Shaping a nanobody against a SiaC family domain

A surface that mixes greasy strands with polar loops poses a chemical problem: a binder has to cover the hydrophobic side chains without stranding nearby polar groups. The site here, on a SiaC family regulatory phosphoprotein domain-containing protein from Ekhidna, is such a surface. All structures are models, and computation alone decides whether a mutation helps, harms or preserves binding.

Target sequence: MSENEDVIPSVRFNPSTGLLKIEGRSAMRDVQDFYLPIIEQVKNTTVPTFIVEIKLEHFDTGTMKCLFLLMKELKEKQAMGAMIMVRWFSEAGDEDHRELGEDLESRSDLKFNYVSK

Starting nanobody: QVQLVETGGGSVQAGDSLTLSCAASERISSFNWMGWYRQVPGKEREPVAALLVEEGITNYADSVEGRFTISRDNAKNTMYLRMSSLKPEDTAVYYCAAWRVLASGTGFLYWGQGTQVTVSS

Numbering runs sequentially along each chain, without an antibody scheme. The target's strands present L19, T49, I51, M83 and M85, while its loops supply S16, T17, T46, V47, P48 and K111. Every mutation is in the nanobody, and each variant is built on and compared with the incumbent, the best design so far.

1. What W99S does to predicted binding is weaken it sharply. In CDR3, W99 packs against target V47 and P48 and hydrogen-bonds to the backbone of target S16. With serine, no reliable complex emerges, suggesting that the large indole is an anchor.

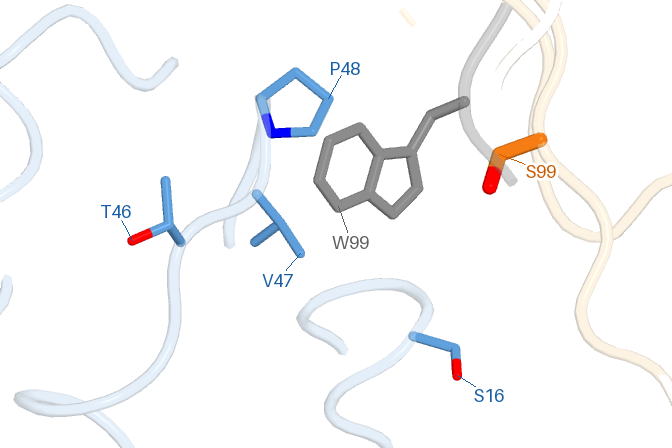
W99S near target S16, T46, V47 and P48, with the old side chain gray, the new one orange and target residues blue. In every panel, a dashed line is a polar contact in that particular model; the description keeps to bonds found in a majority of the models.

2. Carrying L52V, the binder forms a weaker predicted interaction than the incumbent. Leucine at this CDR2 position spans target T17, L19 and I51, whereas valine reaches only T17. The shorter side chain probably leaves the hydrophobic pair less well covered.

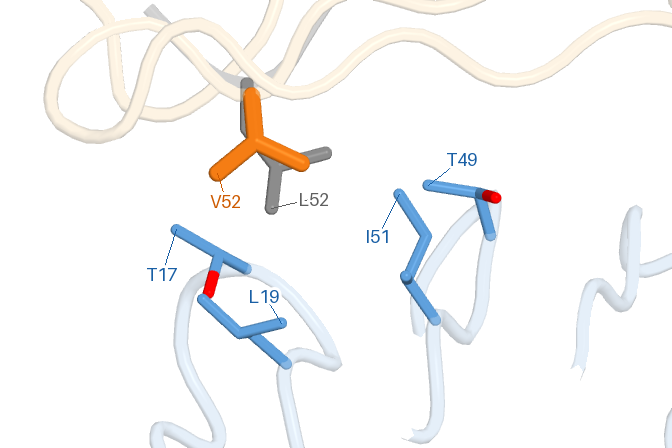
L52V beside target T17, L19, T49 and I51.

3. In the V53I/G107I variant, the modelled interaction is weakened. CDR2 position 53 makes no lasting contact either way, and in CDR3, I107 merely grazes target T46. Meanwhile, binder N59 loses its packing against target M83. Neither mutation can be blamed individually.

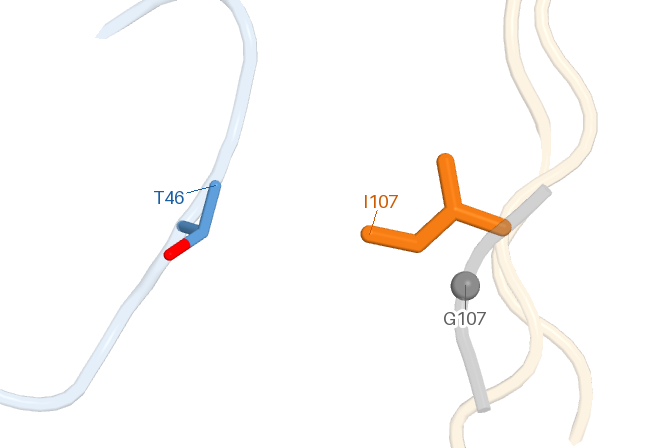
G107I near target T46.

4. The W33V/T106Y variant probably binds better, by prediction, and becomes the incumbent. In CDR1, W33 contacts only target P48, but the smaller valine meets both T17 and P48, and binder W99 now also reaches target T46. CDR3 position 106 has no sustained contact before or after. A closer fit against the loops is plausible, though the two mutations are not separated.

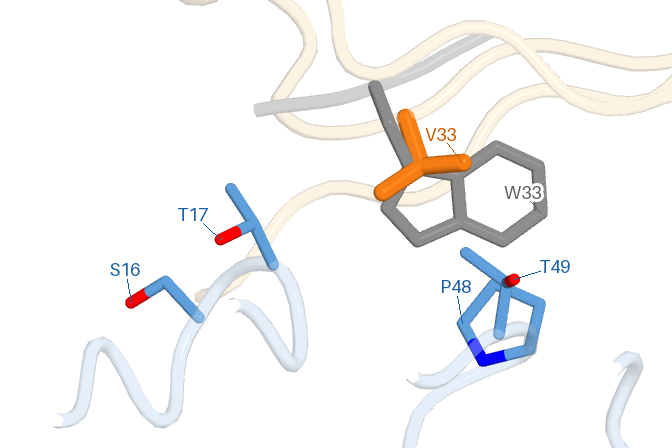
W33V among target S16, T17, P48 and T49.

5. The binder bearing V33W/W99Y is predicted to underperform the incumbent. Restoring tryptophan at 33 gives up target T17. Tyrosine at 99 only brushes target S16, losing the hydrogen bond and the packing on T46, V47 and P48. Either loss could matter.

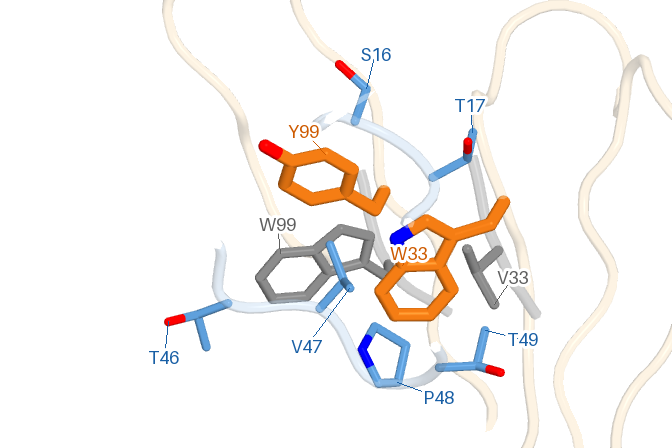
V33W/W99Y with target S16, T17, T46, V47, P48 and T49.

6. With V33K in place, the binder falls far below the incumbent in predicted binding. No dependable binding geometry is found. Valine's snug position against target T17 and P48 probably cannot accommodate a long, charged side chain.

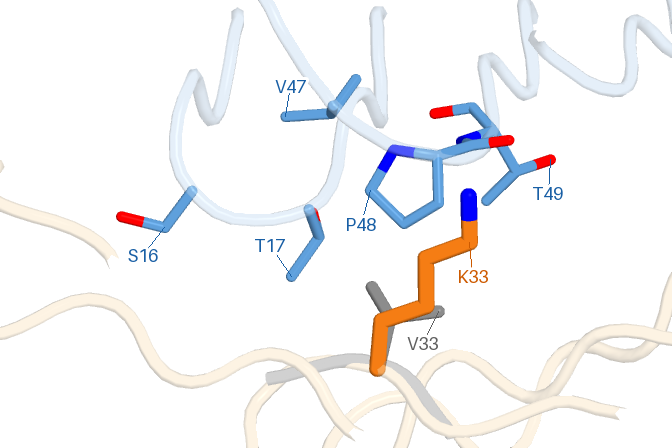
V33K overlaid on the earlier pose, near target T17 and P48.

7. The computed effect of N32K/L52Y is a severe weakening. CDR1 residue N32 rests against target S16 and L52 against target T17, L19 and I51, but the variant has no credible placement. Added charge at one position or added bulk at the other could be responsible.

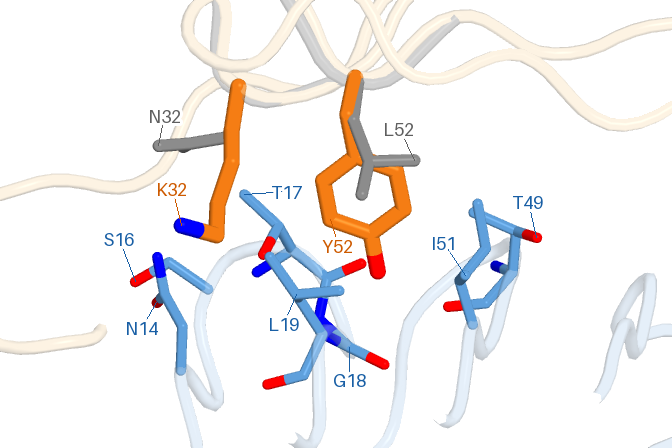
N32K/L52Y overlaid on the earlier pose, near target S16, T17, L19 and I51.

8. Carrying T58F, the binder is expected to bind far more weakly. This CDR2 threonine only skims target I51 and M85, and phenylalanine makes no stable contact. Binder E55 gains hydrogen bonds to target N14 and T17, and binder N59 reaches target I51. However, target K111 loses both its hydrogen bond to the backbone of binder Y60 and its salt bridge to binder E65. Those framework links may outweigh the gains.

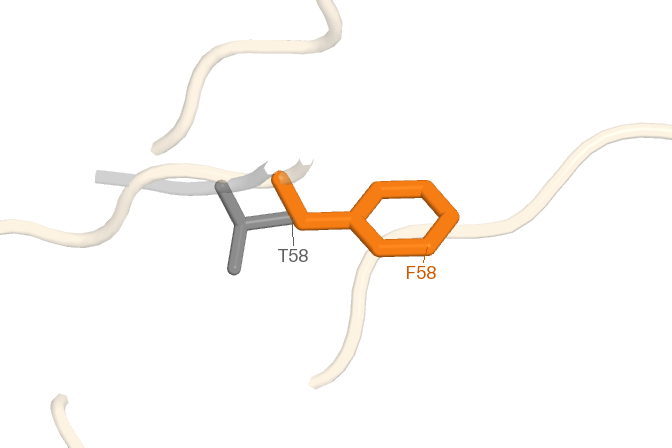
T58F, with no target residue close enough to be drawn.

9. In the W99I variant, the predicted interaction is greatly weakened. Tryptophan's contacts with target S16, T46, V47 and P48 give way to an unresolved binding mode. Hydrophobicity alone seems insufficient, since isoleucine lacks the broad, flat surface of an indole.

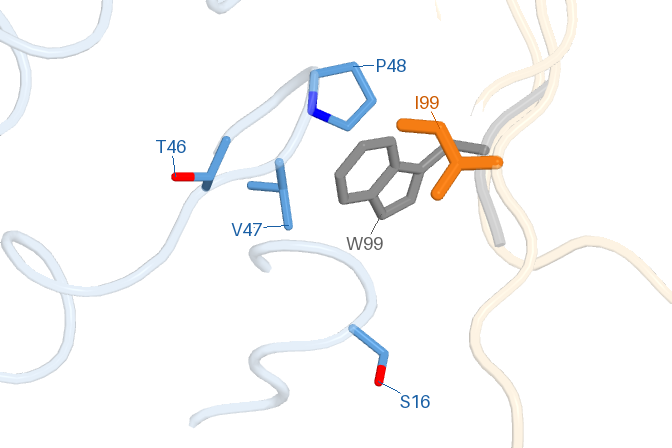
W99I overlaid on the earlier pose, near target S16, T46, V47 and P48.

10. The N59Y variant is predicted to bind much worse. In CDR2, N59 hydrogen-bonds to target T49 and K111 and packs against M83 and M85. Tyrosine loses those bonds and lies against target I51, M85 and R87. The whole binder shifts, pulling its V33 off target P48 and its I57 off target L19 and I51, so the cost appears to spread across the interface.

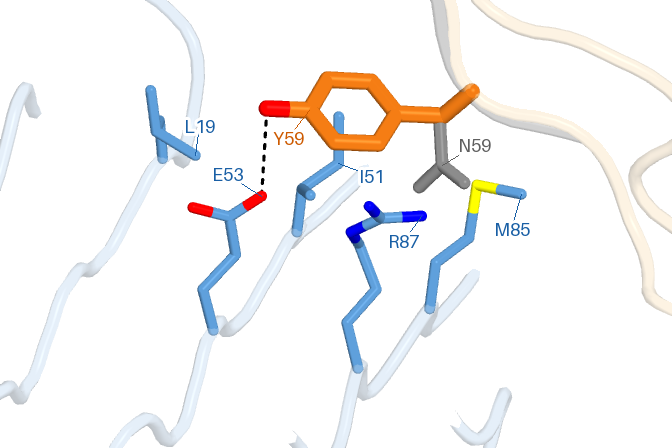
N59Y near target I51, M85 and R87, with the old binder overlaid on the new pose.

11. The binder bearing N32P outperforms the incumbent in the prediction and replaces it. Proline lies against target S16, as asparagine does, while binder W99 loses its hydrogen bond to S16 and binder V101 its packing there. The contacts do not explain the gain, but proline may stiffen CDR1 in a useful shape.

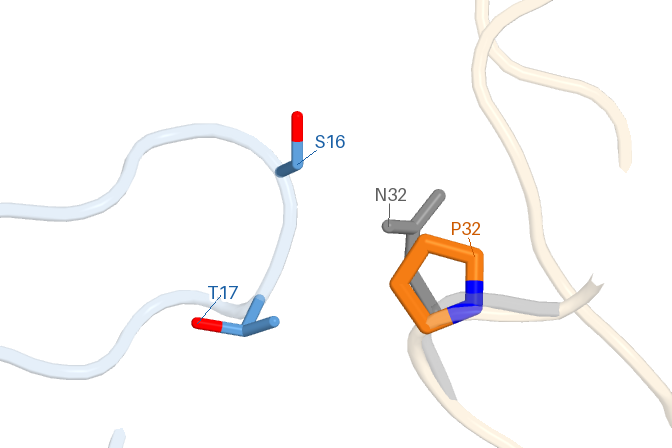
N32P beside target S16 and T17.

12. With L52I in place, the binder is expected to underperform the incumbent. Isoleucine still meets target T17, L19 and I51, and binder W99 and V101 regain their contacts with target S16, but binder N59 comes off target M85. The cause is unclear, though branching next to the backbone, shared with valine, may fit poorly here.

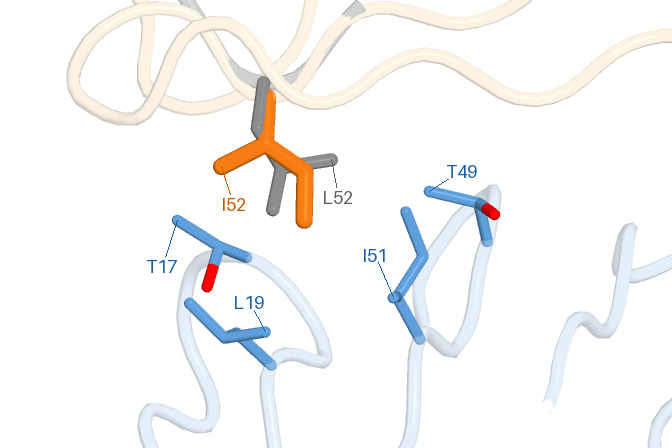
L52I beside target T17, L19, T49 and I51.

13. What V101I does to computed binding is leave it about as it is. The extra carbon turns a glancing CDR3 contact with target S16 into proper packing, which seems to be worth little against a small polar residue. The incumbent keeps valine.

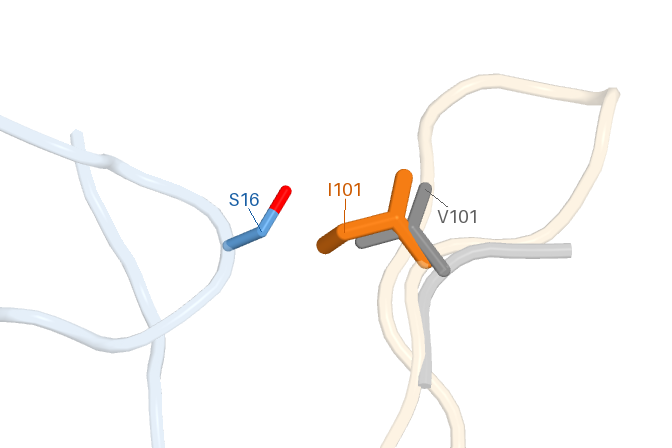
V101I next to target S16.

14. Carrying I57L/N59F, the binder forms a far weaker predicted interaction. In CDR2, L57 keeps target L19 but loses I51. F59 covers target I51, M83 and M85 but cannot make asparagine's hydrogen bonds. Binder D62 gains a salt bridge to target K111, and binder A50 leaves target T49. The lost hydrogen bonds may matter, although neither mutation is isolated.

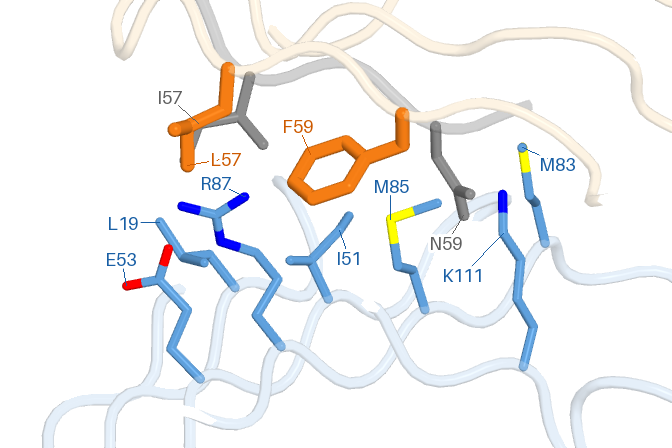
I57L/N59F with target L19, I51, M83, M85 and K111.

15. In the N59D variant, the modelled interaction is much weakened. Aspartate keeps the packing on target M83 and M85 and forms a salt bridge with K111, but loses the hydrogen bond to T49. Placing a charge against methionines probably costs more than the ion pair returns.

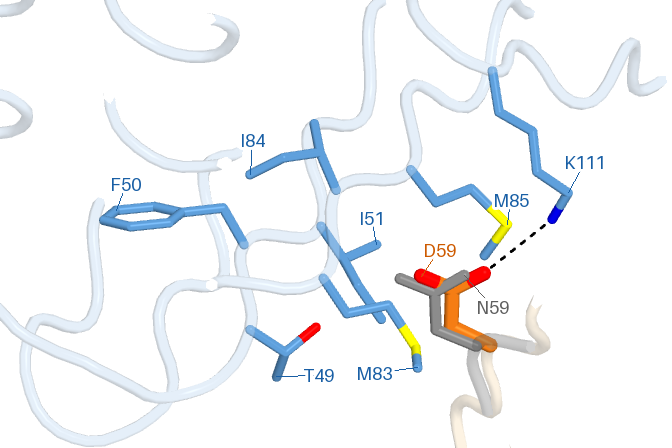
N59D among target T49, M83, M85 and K111.

16. The N59W variant is predicted to bind better and becomes the incumbent. Tryptophan trades asparagine's hydrogen bonds for one to the backbone of target I84, and packs against target I51 and M83. Binder A50 moves from target T49 to M83, L52 picks up T49, and D62 forms a salt bridge with target K111. Given the tyrosine and phenylalanine results, aromatic bulk seems to pay here only with a well-placed hydrogen-bond donor.

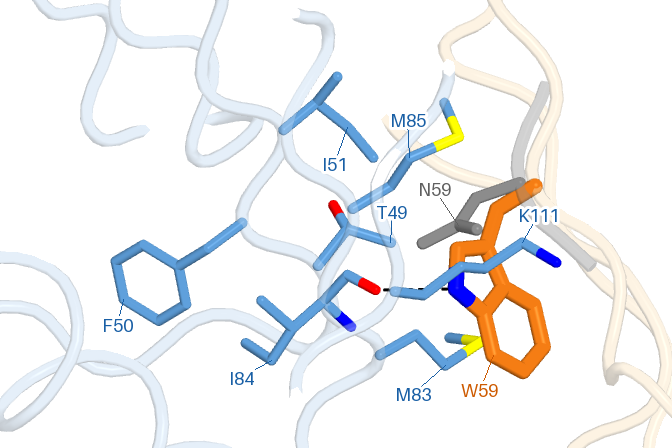
N59W among target T49, I51, M83, I84 and K111.

17. The binder bearing I57R falls far short of the incumbent in predicted binding. I57 rests on target L19, and with arginine the model finds no convincing complex. A positive charge probably suits neither that leucine nor nearby target R87.

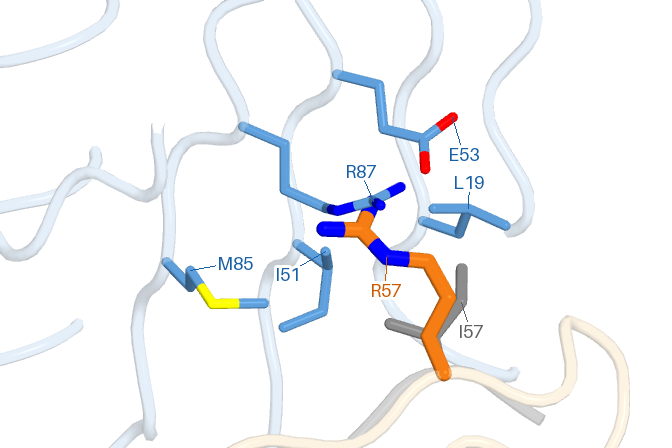
I57R overlaid on the earlier pose, near target L19, I51 and R87.

18. With W99I in place on this incumbent, the binder is again expected to do far worse. W99, once more hydrogen-bonded to target S16, packs against T46, V47 and P48, and isoleucine yields no trustworthy pose. The gains elsewhere apparently cannot replace this anchor.

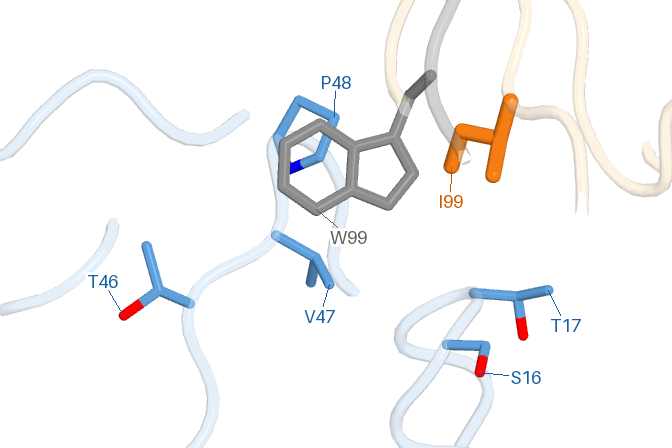
W99I near target S16, T46, V47 and P48.

The best design carries N32P/W33V/N59W/T106Y. It is predicted to bind far better than the starting nanobody, with a confidently modelled interface.

Final sequence: QVQLVETGGGSVQAGDSLTLSCAASERISSFPVMGWYRQVPGKEREPVAALLVEEGITWYADSVEGRFTISRDNAKNTMYLRMSSLKPEDTAVYYCAAWRVLASGYGFLYWGQGTQVTVSS

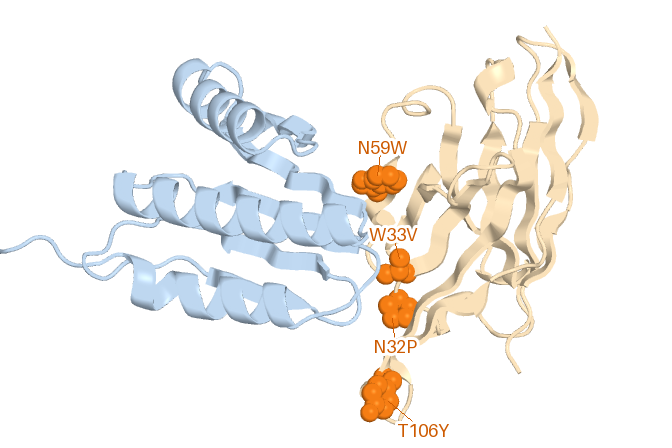
The final complex, with the target pale blue, the binder pale orange and side chains that differ from the start as orange spheres.

The predictions favor two binder tryptophans that each combine packing with a hydrogen bond to the target's backbone: W99 at the loops around S16 and P48, and W59 on the strands at I51, M83 and I84. Between them, they favor leucine at 52 and isoleucine at 57 over target L19. In CDR1, they favor proline at 32 and compact valine at 33, the latter gained only together with Y106. Binder Y60, D62 and E65 supply polar partners for target K111, while position 101 tolerates valine or isoleucine. The changes to avoid, by these predictions, are smaller residues at 99, valine or isoleucine at 52, phenylalanine at 58, tyrosine at 59, and charges at 33, 57 or 59, where the target presents largely nonpolar surface.